# Fitting a minibinder to a mixed surface on FagA

How does a small protein cover oily side chains when charged ones sit right beside them? Burying hydrocarbon is generally favorable, but stripping water from a charge is costly unless a partner takes the water's place. This site on the FagA protein from Aquabacterium posed both problems to a 92-residue minibinder.

Target sequence: MERWDFLAMRVRCALYPDDPRVIDQLFTMGGWLHDSGDACAWDVAHRTANVLMDTAEDTALPWQWRCQCLDQVARPLGVMQHIGRMSDAPPHMSSEYRRITQALVQRLSALEIHRESW

Starting binder: QIVEDIKKLFKDFFANEEDQKNFAAVFSLSPEELEELIEEAKTGDYEERKKVLMKLIKILLKIGKKVKNKKKKREFHKVAAELLEELEKIMQ

The two are predicted to dock like this:
């Protein structure tokens, strides 16, 4: 978890805005946390999607970096959408997952509209 | 150095009562508790300083997201980036 948080901060602060490999490193560390049992798939996807969206929405950061983060949101968001549609979870949990996922989809859609007008 | 930059930034921020109320509502953290975190970043051992720096970076970025004034927003981001650079030096 600590290494994931560190990579997330590198992304969120745009410390190396010309090196998109830190985003790939974030995804790789998230996968490792899931595979090792340290975090569930929902937690990894939800945390990663929020880091990318918060970064993409931050107007203080370089435009190119914001766009790269925005381009990558679909990956963790797709995992969240899949989990929200699973029939194995209790109906209340599935409903809550779908609600949270829809809120992120709305944020993504709003920012994509703004990107098209630039 | 970096501790003084953080203290100045929050001193200016908390001069506004509305910002102070918004901070308390979001973080459940008093200005006194924040001051203690800032001091721990200066005087703590390696593990304590690392944890406190990560927490302070998260706080600064969350405040920066909510602040409407673009100059102040950039100040919070700038200090957060400075803390992350310091954290990277410590972790090497």
């Amino acid at each position: 978890m600590e290494r994931w948080d560190f990579l997330a901060m590198r992304v969120r602060c745009a410390l190396y805005p010309d090196d998109p490999r830190v985003i790939d490193q974030l995804f790789t560390m998230g996968g490792w946390l899931h595979d090792s049992g340290d975090a569930c798939a929902w937690d990894v996807a939800h945390r990663t999607a929020n880091v990318l969206m918060d970064t993409a929405e931050d107007t203080a950061l370089p435009w190119q970096w914001r766009c790269q983060c925005l381009d990558q949101v679909a990956r963790p968001l797709g995992v969240m959408q899949h989990i929200g549609r699973m029939s194995d979870a209790p109906p209340h949990m599935s409903s809550e997952y779908r609600r949270i996922t829809q809120a992120l989809v709305q944020r993504l859609s709003a920012l994509e509209i703004h990107r098209e007008s630039w | 150095q970096i501790v003084e930059d953080i203290k100045k930034l929050f001193k200016d921020f908390f001069a506004n009562e509305e910002d102070q109320k918004n901070f308390a509502a979001v973080f459940s953290l008093s200005p006194e508790e924040l001051e203690e975190l800032i001091e721990e970043a200066k005087t703590g051992d390696y593990e304590e300083r690392k944890k406190v720096l990560m927490k302070l970076i998260k706080i600064l970025l969350k405040i920066g997201k909510k602040v409407k004034n673009k100059k102040k927003k950039r100040e919070f981001h700038k200090v957060a980036a400075e803390l992350l650079e310091e954290l990277e030096k410590i972790m090497q």

The binder's fourth and fifth helices faced the target's Phe6, Met9, Cys13 and Leu15, which lay among acidic and basic neighbors. A script chose the substitutions, making each mutant from the current lead, the best design up to that point. All structures and binding effects here were computed, and however reasonable they look, none was measured.

## 1. Position 85

The first mutant put lysine in place of the binder's Glu85, which rested against the target's Leu15. With this substitution, predicted binding improved greatly, and the mutant became the current lead.

Lys85 still touched Leu15, while the binder's Glu88 gained packing against the target's Tyr16. So small a change in contacts hardly explains the gain. Perhaps lysine steadied Glu88, one helical turn away, by replacing a like charge with an opposite one.

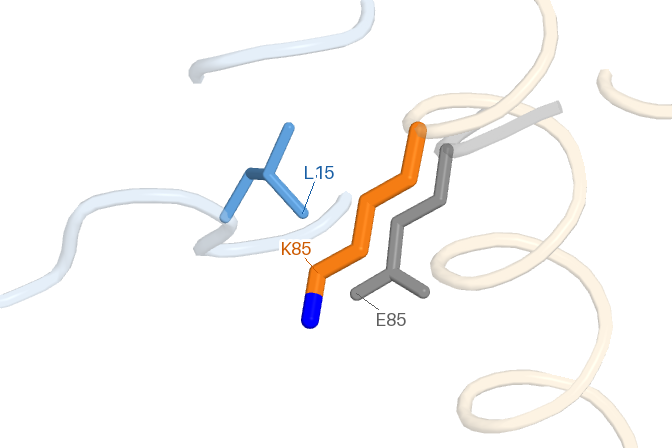
Lysine (orange) in place of Glu85 (gray), beside the target's Leu15 (blue). The close-ups each come from a single predicted structure, whose polar contacts are dashed; the discussion ignores those that don't recur across predictions.

## 2. Positions 65 and 77

Glutamate went in place of the binder's Lys65, which paired with the target's Asp54 near Arg107. Asparagine went in place of His77, which hydrogen-bonded to the target's Asp58 and touched Ala60. The pair appeared to have little effect on predicted binding and was not kept.

Glu65 formed a salt bridge with the target's Arg12 but sat near the like-charged Asp54, possibly an even trade. Asn77 held the hydrogen bond and lost the packing.

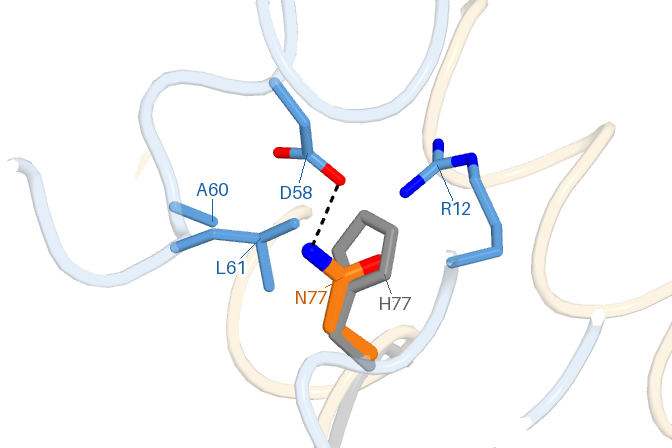
Asparagine in place of His77, with the target's Arg12, Asp58, Ala60 and Leu61.

## 3. Positions 57 and 81

Valine went in place of both Ile57, which leaned on the target's Met9, and Ala81, which grazed the target's Leu15. Computed affinity stood about level with that of the current lead, which stayed.

Val57 still reached Met9, and Val81 only brushed the target's Cys13 and Leu15. The binder's His77 switched its hydrogen bond from the target's Asp58 to the Cys13 backbone. Small gains and losses may have canceled.

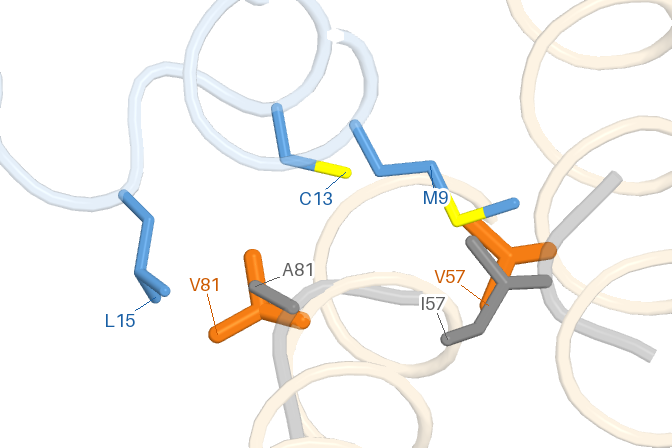
Valine in place of Ile57 and Ala81, with the target's Met9, Cys13 and Leu15.

## 4. Positions 54 and 70

This mutant had phenylalanine in place of Met54, which lay against the target's Glu2, Asp5 and Met9, and glutamine in place of Lys70, which had no lasting target contact. It seemed to leave predicted affinity higher, and both substitutions were carried forward.

Phe54 kept the old contacts and also reached the target's Phe6, while Gln70 hydrogen-bonded to the target's Thr59. A broad ring plausibly covers exposed hydrocarbon well, and an amide suits a hydroxyl, but either change could have supplied the gain.

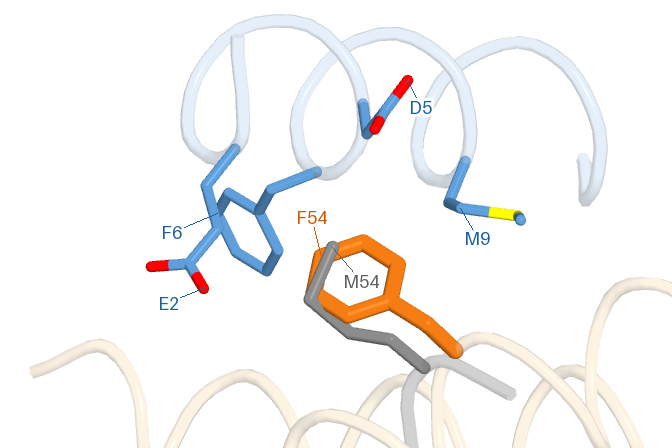
Phenylalanine in place of Met54, with the target's Glu2, Asp5, Phe6 and Met9.

## 5. Positions 50 and 85

Arginine went in place of Lys50, which both packed and paired with the target's Glu2, and methionine in place of Lys85, next to the target's Leu15. The computed verdict was a heavy loss of binding, so the lead stayed.

Arg50 retained the salt bridge without the packing, and Met85 scarcely reached Leu15. Losing the positive charge at 85 may have mattered, though the two effects could not be separated.

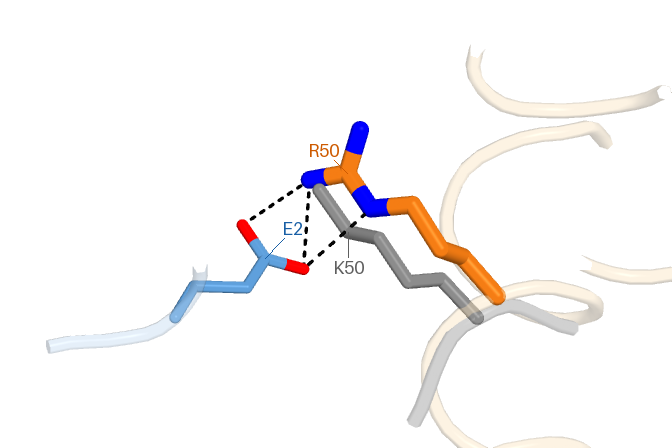
Arginine in place of Lys50, beside the target's Glu2.

## 6. Positions 70 and 88

Isoleucine went in place of Gln70, the partner of the target's Thr59, and methionine in place of Glu88. That glutamate paired with the target's Arg10, hydrogen-bonded to Tyr16 and lay against Phe6. Once both were introduced, modelled binding weakened, and the mutant was set aside.

Ile70 only skimmed the target's Thr59 and Ala60, while Met88 touched its Phe6 and Leu15. The oily contacts apparently did not repay the lost polar bonds.

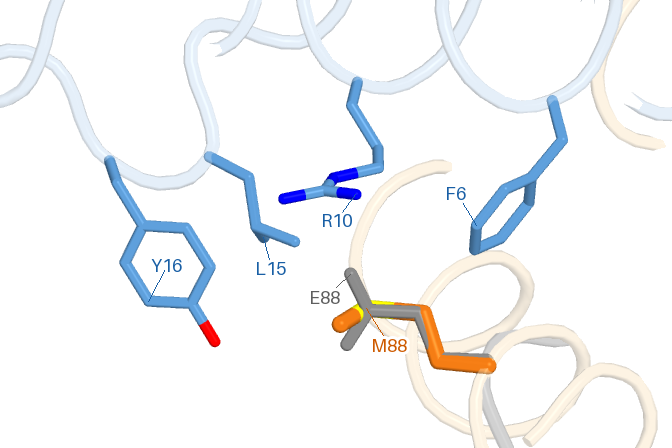
Methionine in place of Glu88, with the target's Phe6, Arg10, Leu15 and Tyr16.

## 7. Positions 74 and 92

Asparagine went in place of both Arg74, which touched the target's Ala60, and the terminal Gln92, which had no regular partner. This appeared to leave predicted binding unchanged, and neither was kept.

Asn74 made only glancing contact with Ala60, and Asn92 stayed unengaged. The binder's Gln70 gained a hydrogen bond to the target's Thr59 backbone, perhaps offsetting the lost packing.

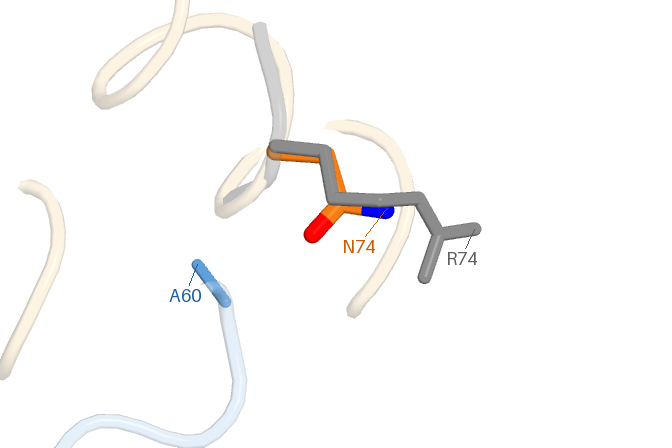
Asparagine in place of Arg74, beside the target's Ala60.

## 8. Positions 73 and 88

Threonine went in place of Lys73, which rested on the target's Ala60, and valine in place of Glu88, the partner of the target's Arg10 and Tyr16. Predicted affinity fell far below that of the current lead, which remained.

The complex could not be modelled reliably, so there were no new contacts to read. Valine cannot make glutamate's polar bonds, and both newcomers branch close to the backbone, which helices tend to disfavor. Either could have contributed.

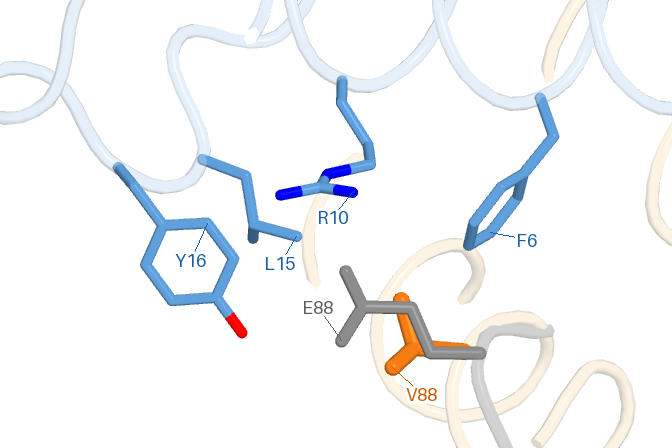
Valine in place of Glu88, with the target's Phe6, Arg10, Leu15 and Tyr16.

## 9. Position 42

Glutamate went in place of Lys42, a residue in the binder's third helix with no persistent target contact. Predicted affinity seemed to stay where it was, and so did the lead.

Glu42 found no partner either, so the charge reversal was probably too remote to matter.

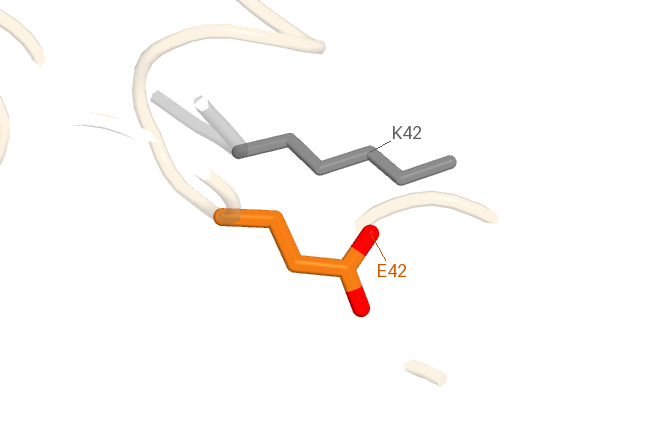
Glutamate in place of Lys42, with no target residue near enough to draw.

## 10. Positions 54 and 81

Valine went in place of Phe54, which spanned the target's Glu2, Asp5, Phe6 and Met9, and glutamate in place of Ala81, at the edge of the target's Leu15. In the prediction this hurt binding, and the pair was dropped.

Val54 reached only Met9, and the binder's Lys50 and Lys58 lost their packing too. Glu81 pressed against Leu15. Both reduced coverage and a charge beside hydrocarbon are plausible causes.

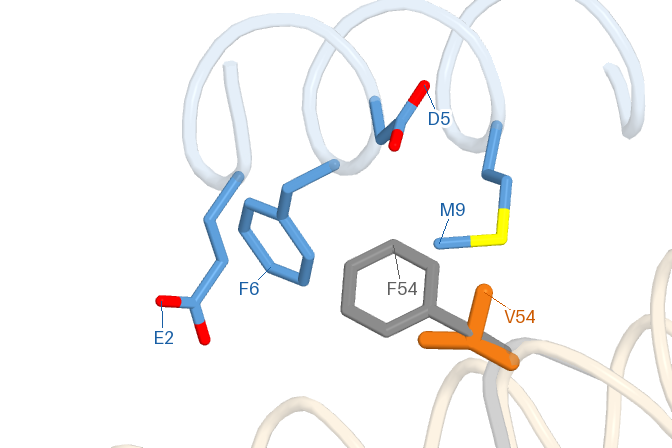
Valine in place of Phe54, with the target's Glu2, Asp5, Phe6 and Met9.

## 11. Positions 58 and 84

Leucine went in place of Lys58, which touched the target's Met9, and asparagine in place of Leu84, which nestled among the target's Phe6, Met9, Arg10, Cys13 and Leu15. With these introduced, computed binding weakened sharply, and the lead held.

Leu58 still touched Met9. Asn84 hydrogen-bonded to the Met9 backbone but lost Phe6 and Arg10. A single hydrogen bond was probably poor compensation for burying an amide in this greasy patch, although Leu58 may share the blame.

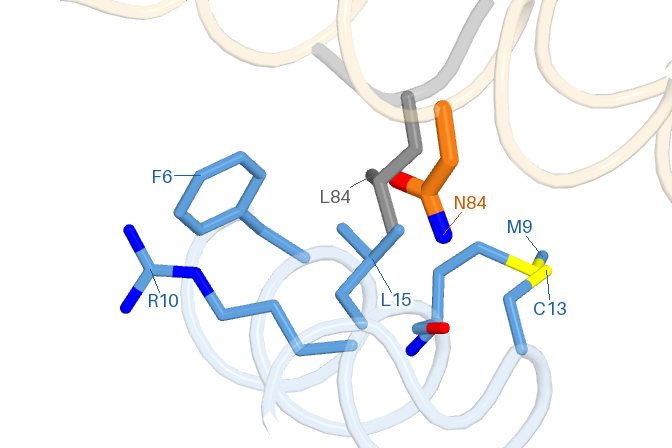
Asparagine in place of Leu84, with the target's Phe6, Met9, Arg10, Cys13 and Leu15.

## 12. Positions 80 and 87

Valine went in place of Ala80, which just reached the target's Cys13, and alanine in place of Leu87, which lay on the target's Phe6. The pair appeared to impair predicted binding severely and was discarded.

No trustworthy arrangement of the complex emerged. Alanine may have left Phe6 uncovered, or valine may have crowded a tight space.

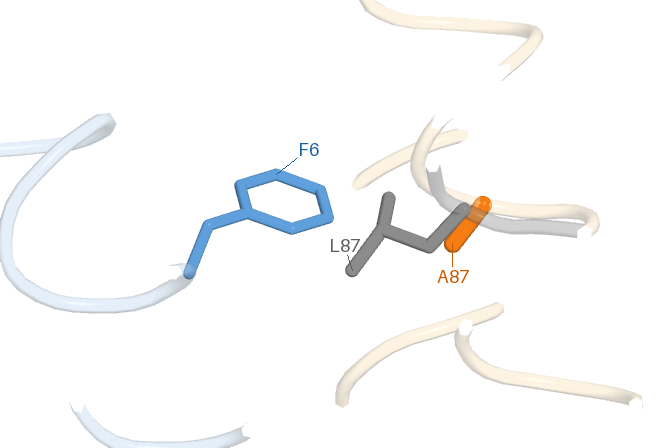
Alanine in place of Leu87, beside the target's Phe6.

## 13. Positions 61 and 84

Histidine went in place of Leu61, which met the target's Arg12 and Cys13, and methionine in place of Leu84, in the patch between the target's Phe6 and Leu15. Expected affinity stood level with that of the current lead, which was retained.

Both newcomers reproduced the old contacts. Methionine is a natural hydrophobic stand-in for leucine, and histidine's ring apparently offered enough surface at 61.

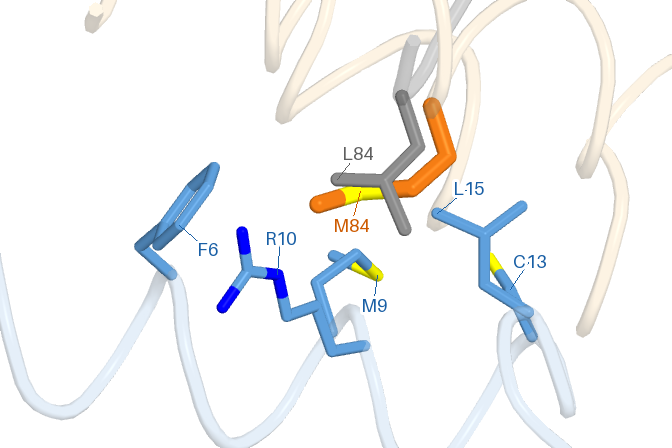
Methionine in place of Leu84, with the target's Phe6, Met9, Arg10, Cys13 and Leu15.

## 14. Position 77

Glutamine went in place of His77, which hydrogen-bonded to the target's Asp58 and touched its Ala60 and Leu61. Modelled affinity seemed much the same, and the substitution was not adopted.

Gln77 kept the packing against Ala60 and Leu61 but bonded to the target's Cys13 backbone instead, apparently an even exchange.

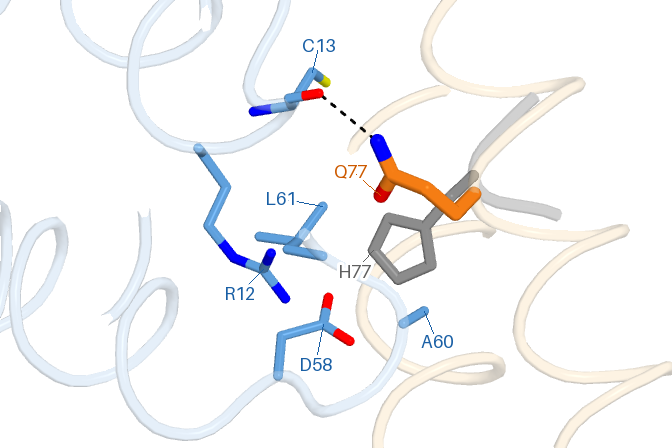
Glutamine in place of His77, with the target's Arg12, Cys13, Asp58, Ala60 and Leu61.

## 15. Positions 50 and 61

Glutamate went in place of Lys50, the salt-bridge partner of the target's Glu2, and glutamine in place of Leu61, which covered the target's Arg12 and Cys13. The prediction showed a large drop in binding, leaving the lead unchanged.

Glu50 now faced a like charge, and Gln61 lost Cys13. The binder's Phe54 also slipped off Glu2. Repulsion and thinner packing probably both played a part.

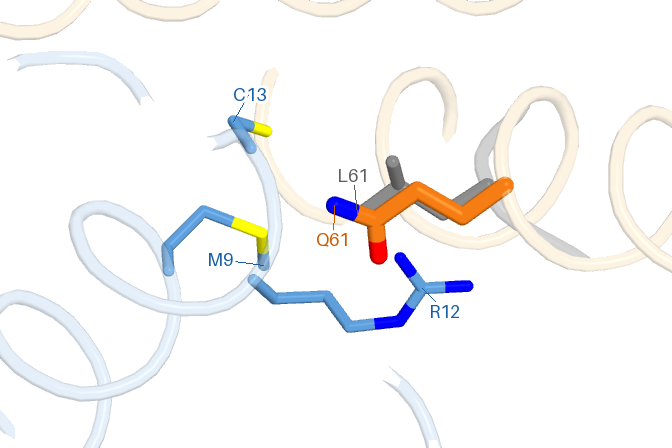
Glutamine in place of Leu61, with the target's Met9, Arg12 and Cys13.

## 16. Positions 74 and 77

This mutant combined asparagine in place of Arg74, which touched the target's Ala60, with glutamine in place of His77, which bonded to the target's Asp58. When both were introduced, predicted binding improved, and this became the current lead.

Gln77 bonded to the target's Cys13 backbone, and Asn74 only brushed Ala60. The binder's Gln70 gained a bond to the target's Thr59 backbone, and Glu88 reached the target's Leu15. Each substitution had looked neutral earlier, so the benefit seemed to need both. Perhaps together they let the helix settle closer to the target's loop.

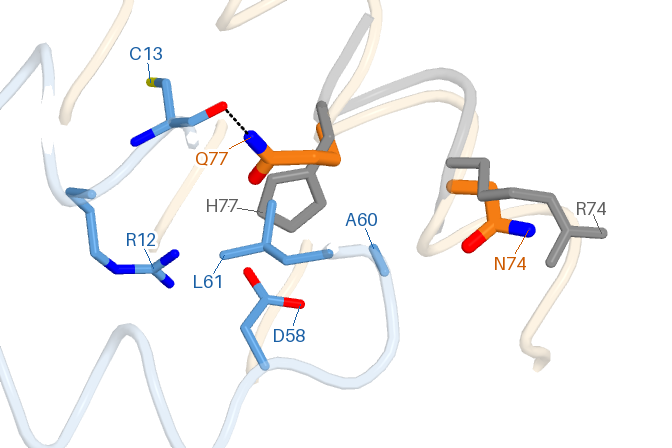
Glutamine in place of His77 and asparagine in place of Arg74, with the target's Arg12, Cys13, Asp58, Ala60 and Leu61.

## 17. Positions 57 and 61

Valine went in place of Ile57, against the target's Met9, and isoleucine in place of Leu61, against the target's Arg12 and Cys13. These appeared to impair computed binding and were not kept.

Val57 still touched Met9, and Ile61 added Met9 to its contacts, while the binder's Glu88 lost the target's Leu15. The contacts offered no clear explanation.

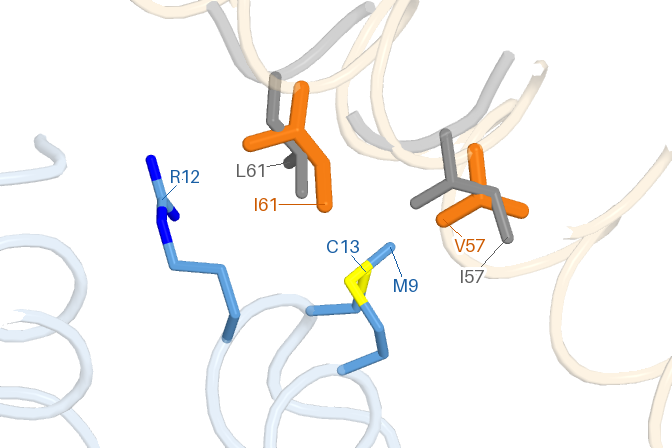
Isoleucine in place of Leu61 and valine in place of Ile57, with the target's Met9, Arg12 and Cys13.

## 18. Positions 28 and 57

Glycine went in place of Ser28, a binder loop residue with no stable target contact, and valine in place of Ile57, beside the target's Met9. Predicted affinity stood below that of the current lead, which stayed.

The contacts at both positions were unchanged. Valine may fit Met9 less snugly, a cost that Val81 could have masked in mutant 3, but glycine may also have loosened the loop.

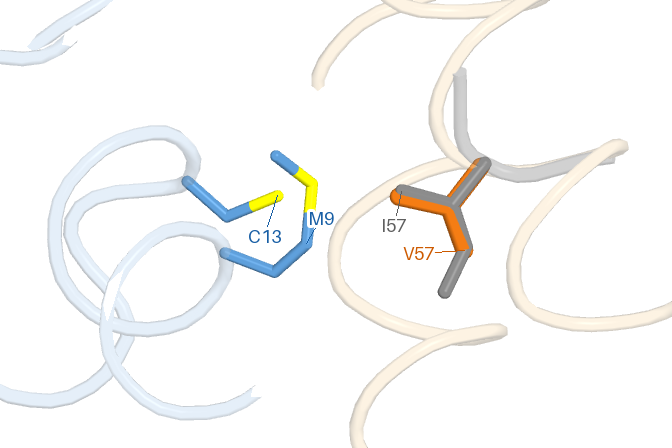
Valine in place of Ile57, with the target's Met9 and Cys13.

## What this target wants

The best design was mutant 16, carrying Phe54, Gln70, Asn74, Gln77 and Lys85. It was predicted to bind far better than the starting binder, with a confidently modelled interface.

Final binder: QIVEDIKKLFKDFFANEEDQKNFAAVFSLSPEELEELIEEAKTGDYEERKKVLFKLIKILLKIGKKVKNQKKKNEFQKVAAELLKELEKIMQ

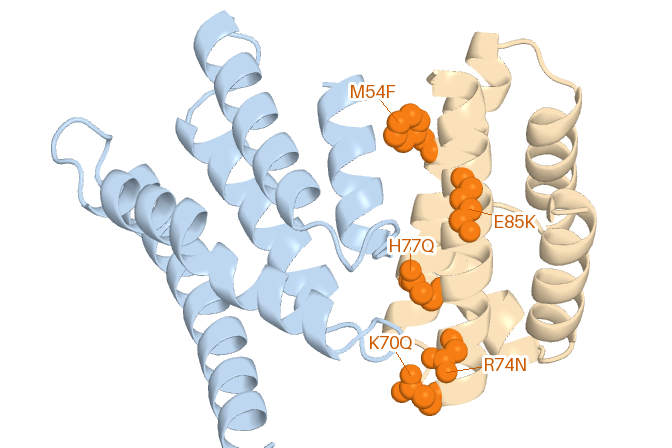
The final complex, with the target in pale blue, the binder in pale orange and the changed side chains as orange spheres.

The predictions favored substantial hydrophobic side chains over the target's Phe6, Met9, Cys13 and Leu15. On the binder, that meant phenylalanine at 54, isoleucine at 57, leucine at 61, 84 and 87, and methionine at 91. Histidine at 61 with methionine at 84 was tolerated.

Around that core, they favored matched polar partners: binder Lys50 for the target's Glu2, Glu88 for its Arg10 and Tyr16, and glutamines at 70 and 77 for its Thr59 and Cys13 backbone, accompanied by Asn74. Lysine at 85 gave the clearest single gain in predicted binding.

They argued against shrinking the core residues, putting an amide at 61 or 84, facing the target's Glu2 with another acid, or making binder position 88 hydrophobic. Those warnings came from paired substitutions, so the blame on any one position remains an inference.